# Side-chain requirements at a nanobody interface with a DNA-binding protein

A phenylalanine on one helix of the target, a DNA-binding protein, is the most distinctive residue of the site considered here. Together with nearby leucine, valine and methionine side chains, it forms a nonpolar patch bordered by acidic residues. The binder is a nanobody of 113 residues. None of its variants has been made or assayed, so all structures and binding effects are computed predictions.

The target sequence, which may be one domain of the protein, is: MGIVTREKLLQALDNIYGKKGMSRPDVEDLSDFVLSFFGYDDYVLDNVLSPAERDVFYNLEEYGILETYREEISILHGKVWRVNQWRYRKDKIDELASASADRKNETNIYDEIFKEM

The starting nanobody sequence is: QVQLQESGGGLVQPGGSLRLSCAASGTTSSIFLMGWYRQAPGKERELVASIFGNVIKYYAESVEGRFTISRDNVKNTLYLQMNSLKPEDTAMYYCRDDANGSWGQGTQVTVSS

The two are predicted to dock like this:
Amino acid sequence: MGIVTREKLLQALDNIYGKKGMSRPDVEDLSDFVLSFFGYDDYVLDNVLSPAERDVFYNLEEYGILETYREEISILHGKVWRVNQWRYRKDKIDELASASADRKNETNIYDEIFKEM
Amino acid sequence: QVQLQESGGGLVQPGGSLRLSCAASGTTSSIFLMGWYRQAPGKERELVASIFGNVIKYYAESVEGRFTISRDNVKNTLYLQMNSLKPEDTAMYYCRDDANGSWGQGTQVTVSS
């Protein structure tokens, strides 16, 4: 399973939020917003999010783009520190990105047909 | 630098309505996550509602069902429609660009008989 690319994330987000009426520029901003935290990594620590930013992440989790994950980190003297993380749901992102691409291709075909009329 | 200016506050009776506006000017390319906050006397400032684009919305439990956040991308203006107002909604209301932390000056809402 590869890295979540901007293009793949954008297509997945457009399939969810575009259908809810979010403009394409705003979907692009949402994609860039998420990537500003993840970069090339697969996780974001919950403590770097402001309350408003976390509310956006919760909305993304509701629609299956993100999930929470609890990691245990061993620290001095055998004690464990538990850290909450946000992670991509890569399976769902791949699924949504493929569905969005299929719609785009279908629309182009119909547009070409109508223009020749 | 984004600059934010709130308006629309005032005195209203319980059960009444107000519509707050927040006009954004200057560098507005970063205003994709915006929020309304309020601060009552003696209390900490609290998030009331937020919006990402025109779709992802959050409301504090105390205002859900009564307040509606919306955004006009052409005017770069954020709105808060406040219905069924209660005395506990009395506060200074602030607009914020949550992505970069810019605040407006605030507009007073007072709900009293």

Residues are numbered sequentially along each chain, without an antibody numbering scheme. In the starting model, the target phenylalanine, F33, meets binder residues F32 and L33 of CDR1 and F52 of CDR2. Binder V55 and I56 extend the interface toward target M22, while framework L47 and CDR3 residue D98 rest against target A52. Each variant carries one edit to the binder and is compared with the running best on which it is built.

## CDR2 and the neighbouring CDR1 leucine

There is reason to expect that Y to N at position 58 makes binding to the target stronger. The CDR2 tyrosine lies against target D55, and the asparagine keeps that contact. A small, neutral amide may suit an acidic neighbour better than a bulky ring does, although the contacts alone do not establish the cause. The edit is carried forward in the new running best.

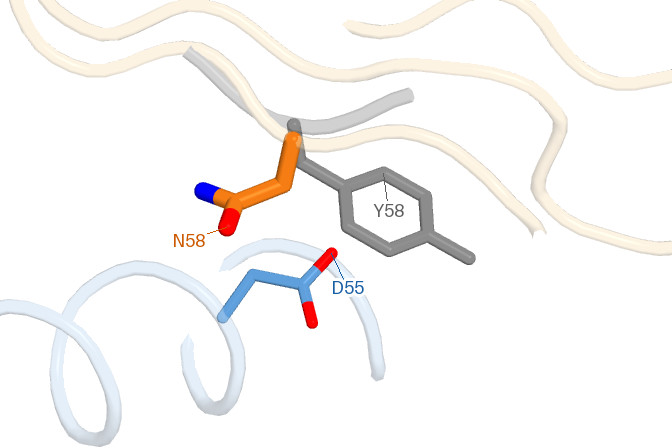
Y to N at binder position 58 beside target D55, with the old side chain in gray, the new one in orange and the target residue in blue. These views use one predicted model apiece and draw its polar contacts as dashes; the text follows the consensus of the predictions, so the two can differ.

The binder is next changed by L to F at position 33, and what follows for predicted binding is severe impairment. The CDR1 leucine fits against target F33, A52, E53 and V56, whereas the variant cannot be placed on the target with confidence. Phenylalanine is also nonpolar, which suggests that the difficulty lies in its larger, flatter shape. The leucine stays.

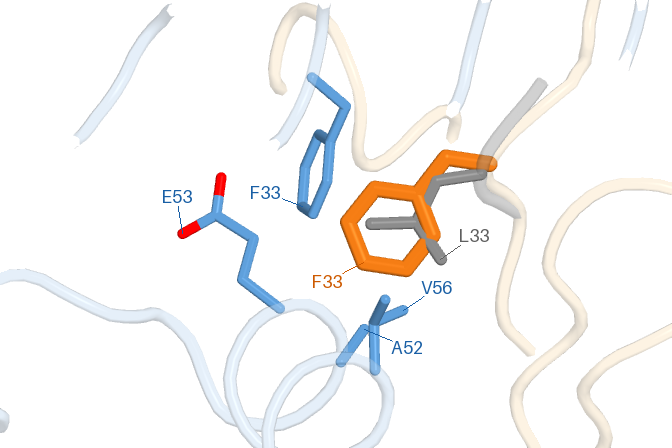
L to F at binder position 33, with the variant laid onto the earlier design's pose near target F33, A52, E53 and V56.

S to Y at position 50, applied to the running best, yields a much looser binder in the prediction. This CDR2 serine touches target A52 and forms a hydrogen bond with target D55. With tyrosine, no reliable arrangement of the complex emerges. Both residues offer a hydroxyl, but tyrosine carries it at the end of a ring for which there is probably no room. Serine is retained.

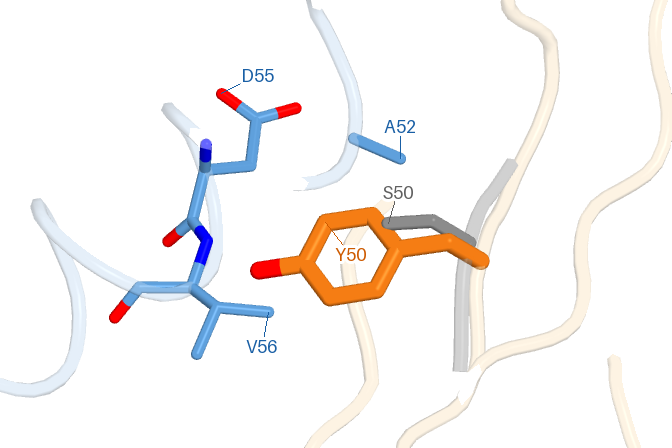
S to Y at binder position 50, shown with target A52, D55 and V56.

The variant with N to I at position 54 is predicted to bind the target far worse. This CDR2 asparagine bonds to the backbone of target G21 in the starting model, but in the running best it only grazes target D26. The isoleucine makes similarly marginal contact with target G21. Such slight contacts do not explain the loss; one possibility is that a branched, nonpolar residue distorts the loop. The edit is discarded.

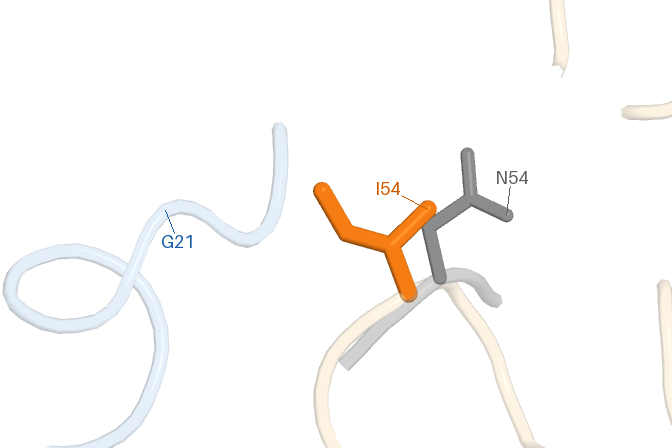
N to I at binder position 54, shown with target G21.

The computed outcome of I to H at position 56 is a large loss of binding. The CDR2 isoleucine nestles among target Y17, M22, L30 and N59. Histidine stays against target N59 and forms hydrogen bonds with it and with D55, but leaves the other partners behind.

The surrounding interface also shifts. Binder S30 gains a hydrogen bond to target D29, binder F32 reaches target L30, binder F52 trades target D29 for Y17, and binder L33 loses target A52 and E53. The new polar contacts apparently cannot repay the loss of nonpolar burial, and isoleucine is kept.

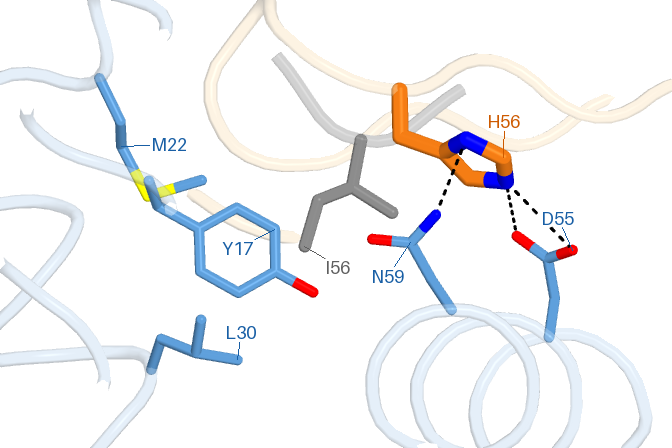
I to H at binder position 56, shown with target Y17, M22, L30, D55 and N59.

## The helix bearing target D29 and F33

There is reason to expect that F to Q at position 32 makes binding neither stronger nor weaker. The CDR1 phenylalanine lies against target D29 and F33, while glutamine contacts only D29. The meeting of the aromatic rings therefore seems dispensable, at least when a polar residue takes over beside the aspartate. The running best keeps its phenylalanine.

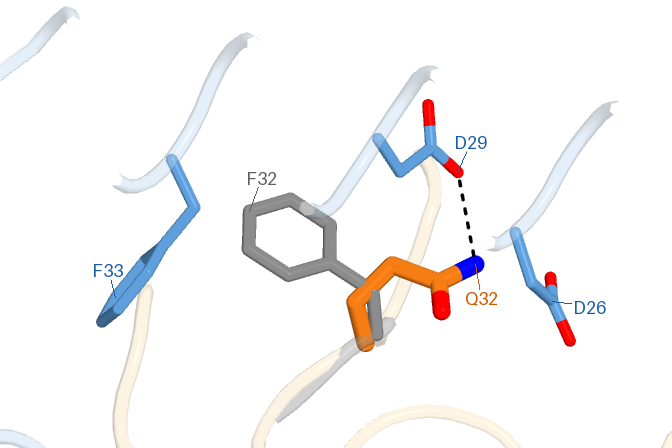
F to Q at binder position 32, shown with target D26, D29 and F33.

When the binder is changed by S to R at position 30, what follows is an enhancement of predicted binding. The CDR1 serine has no persistent contact with the target. Arginine reaches across to lie against target P25 and D29 and forms salt bridges with target D26 and D29. Its length and positive charge plausibly let an idle position engage the acidic edge of the site. This variant, carrying R30 and N58, becomes the running best.

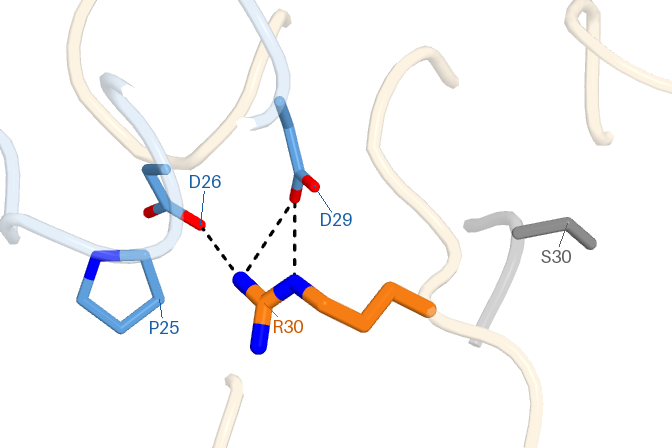
S to R at binder position 30, with the old binder laid onto the new pose near target P25, D26 and D29.

F to L at position 52, applied to this binder, is expected to yield much looser binding. The CDR2 ring spans target D29, L30, F33 and V56; leucine retains only V56 of these and picks up target M22. Binder L33 moves from target A52 and E53 toward V56, binder A99 meets target F33, and binder S50 loses its hydrogen bond to target D55. The broad ring probably both covers the nonpolar patch and keeps its neighbours in register, and it is retained.

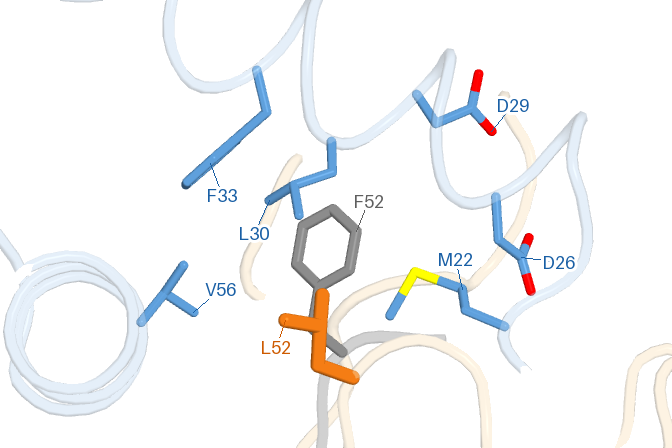
F to L at binder position 52, shown with target M22, D26, D29, L30, F33 and V56.

The variant with F to L at position 32 binds the target far worse in the prediction. Like glutamine before it, leucine keeps contact with target D29 and gives up target F33, so the missing aromatic contact cannot by itself explain the result. Here binder R30 also stops lying against target D29. Leucine may disturb the arginine or suit the acidic surroundings less well than glutamine, but the comparison is imperfect because the glutamine variant lacks R30. The edit is not carried forward.

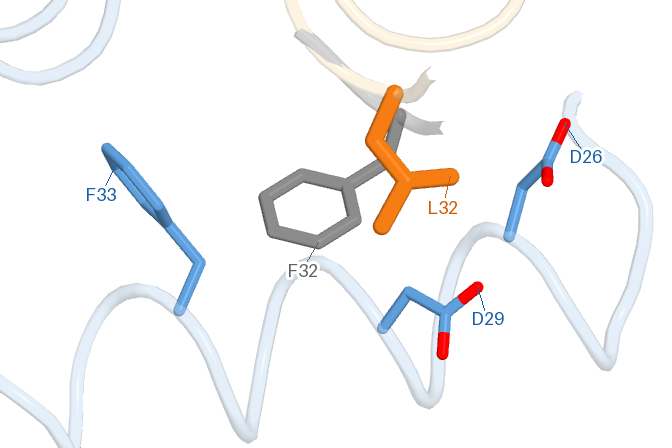
F to L at binder position 32, shown with target D26, D29 and F33.

## CDR3 and the edge around target E53

The predicted outcome of G to K at position 101 is no real change in binding. The CDR3 glycine makes no lasting contact, whereas lysine forms a salt bridge with target E53, and binder L33 gains contact with target V56. An ion pair at the edge of an interface may return little more than it costs to displace water and restrain a flexible side chain. The running best is unchanged.

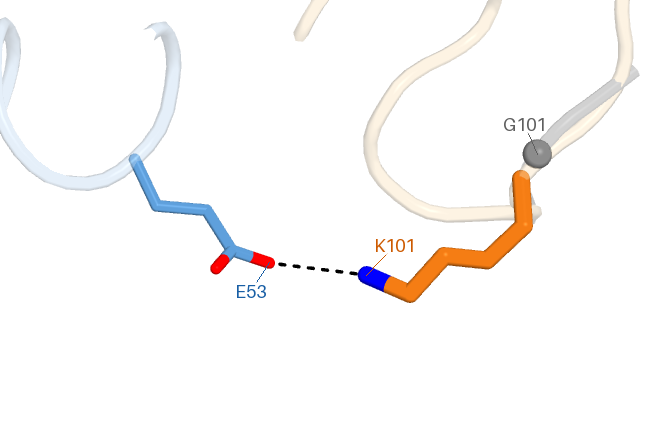
G to K at binder position 101, shown with target E53.

A to R at position 99 can likewise be expected to make binding neither stronger nor weaker. Alanine has no steady partner, while arginine leans on target F33, forms a hydrogen bond with target S36 and pairs with target E53. These additions do not explain the neutral result, though similar costs may offset them. Alanine remains.

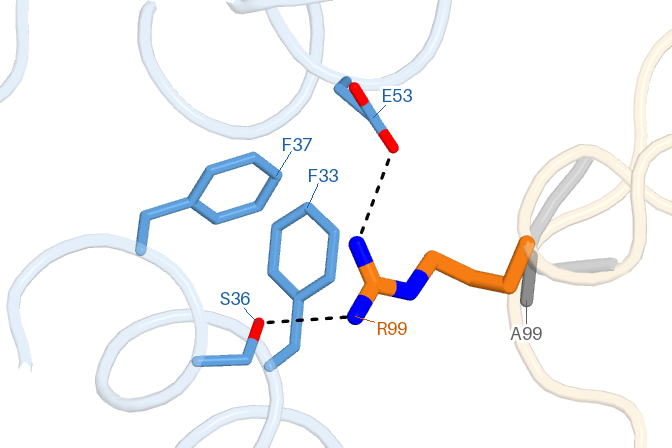
A to R at binder position 99, shown with target F33, S36, F37 and E53.

The binder is then changed by D to E at position 98, with no net effect on modelled binding. Either acid rests against target A52, and in the variant binder L33 again picks up target V56. The position seems to accommodate an extra methylene without profiting from it, so aspartate is kept.

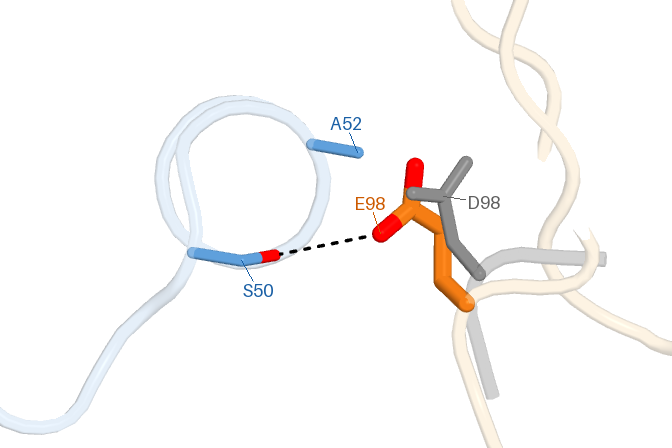
D to E at binder position 98, shown with target S50 and A52.

## The helix bearing target A52 and D55

L to A at position 33, applied to the running best, is predicted to yield a far looser binder. Here the leucine contacts target F33, A52 and E53, and with alanine the complex has no dependable predicted arrangement. A methyl group is presumably too short to fill the space between these residues. The edit is dropped.

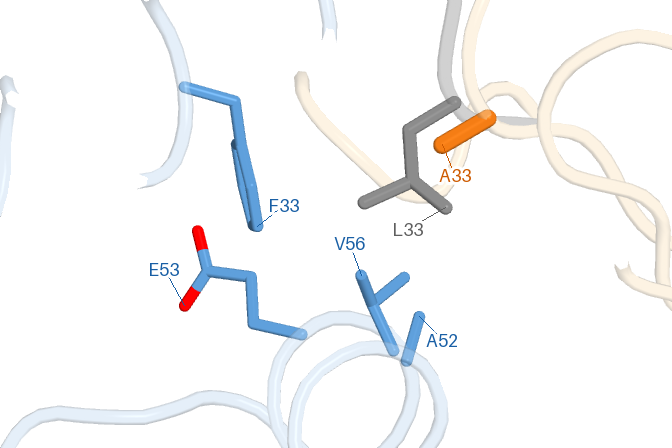
L to A at binder position 33, shown with target F33, A52, E53 and V56.

The variant with L to D at position 33 is also expected to bind far worse. The leucine's contacts with target F33, A52 and E53 again give way to an uncertain placement. Aspartate branches much as leucine does, but it would put a negative charge against nonpolar groups and close to target E53, which is a likely source of the penalty. Leucine stays in place.

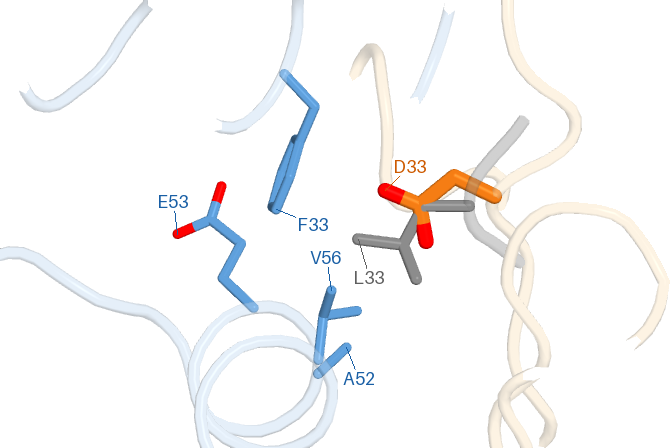
L to D at binder position 33, with the variant laid onto the earlier design's pose near target F33, A52, E53 and V56.

The outcome of N to D at position 58 is a predicted loss of binding. In the running best, the asparagine touches target D55 and forms a hydrogen bond with its backbone. Aspartate preserves the contact but lacks that bond, and it brings like charges together. Since the side chains are nearly the same size, charge and hydrogen bonding are the probable causes. Asparagine, now favored over both tyrosine and aspartate, is retained.

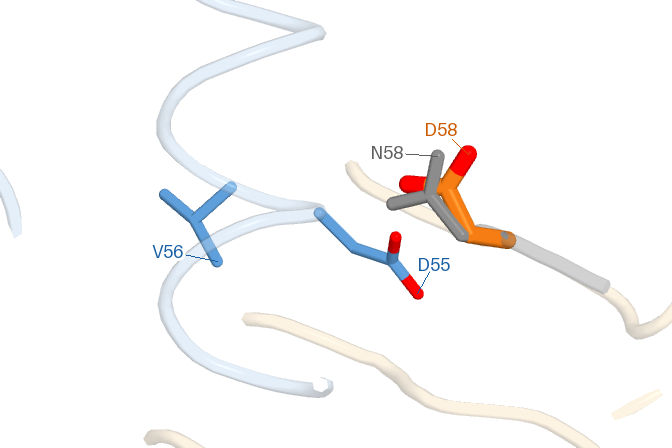
N to D at binder position 58, shown with target D55 and V56.

There is reason to expect that L to Y at position 33 makes binding much weaker. Where leucine sits against target F33, A52 and E53, tyrosine leaves the model without a trustworthy binding geometry. Taken with phenylalanine, alanine and aspartate, this suggests a space that needs a nonpolar occupant of intermediate size and cannot admit a ring. The edit is set aside.

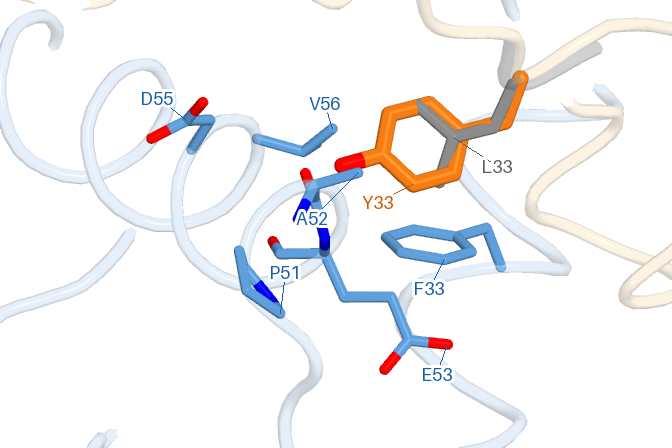
L to Y at binder position 33, with the variant laid onto the earlier design's pose near target F33, P51, A52, E53, D55 and V56.

The binder is changed by S to K at position 50, and severe impairment of predicted binding follows. Serine forms a hydrogen bond with target D55, while the lysine variant cannot be positioned with any assurance. Lysine could in principle pair with that aspartate, but as with tyrosine, the likely obstacle is lack of space. Serine is kept.

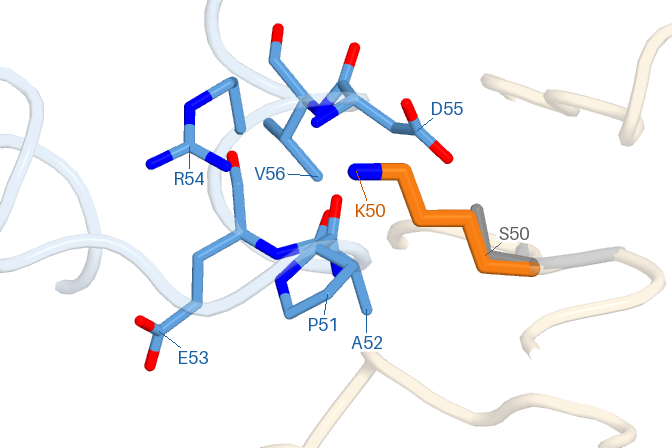
S to K at binder position 50, with the variant laid onto the earlier design's pose near target P51, A52, E53, R54, D55 and V56.

## The interface as a whole

The best design overall combines Y to N at position 58 with S to R at position 30. It is predicted to bind far better than the starting nanobody, and its interface is modelled with confidence.

Its sequence is: QVQLQESGGGLVQPGGSLRLSCAASGTTSRIFLMGWYRQAPGKERELVASIFGNVIKNYAESVEGRFTISRDNVKNTLYLQMNSLKPEDTAMYYCRDDANGSWGQGTQVTVSS

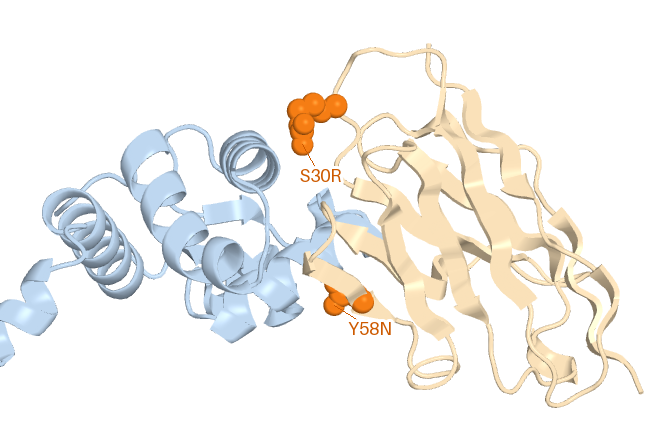
The whole final complex, with the target in pale blue, the binder in pale orange and the side chains that differ from the start as orange spheres.

The predictions favor a binder with a closely fitted nonpolar core: leucine at position 33 against target F33, A52 and E53, phenylalanine at 52 across target L30, F33 and V56, and isoleucine at 56 among target Y17, M22 and L30. Around that core, they favor polar side chains matched to the target's aspartates. A long, positive arginine at binder position 30 reaches target D26 and D29, while a small serine at 50 and a neutral asparagine at 58 form hydrogen bonds with target D55. Binder L47 and V55 add further contacts, but their alternatives are untested.

The same predictions argue against rings, truncation or negative charge at binder position 33, large side chains at 50, leucine at 52, histidine at 56 and an acid at 58. They prefer asparagine to isoleucine at 54, and phenylalanine to leucine at 32, where glutamine is tolerated in the design lacking R30. The CDR3 edits at 98, 99 and 101 leave predicted binding about where it is, even when they add salt bridges. Among the positions examined, added positive charge is favored only where it meets target D26 and D29 and leaves the nonpolar core intact.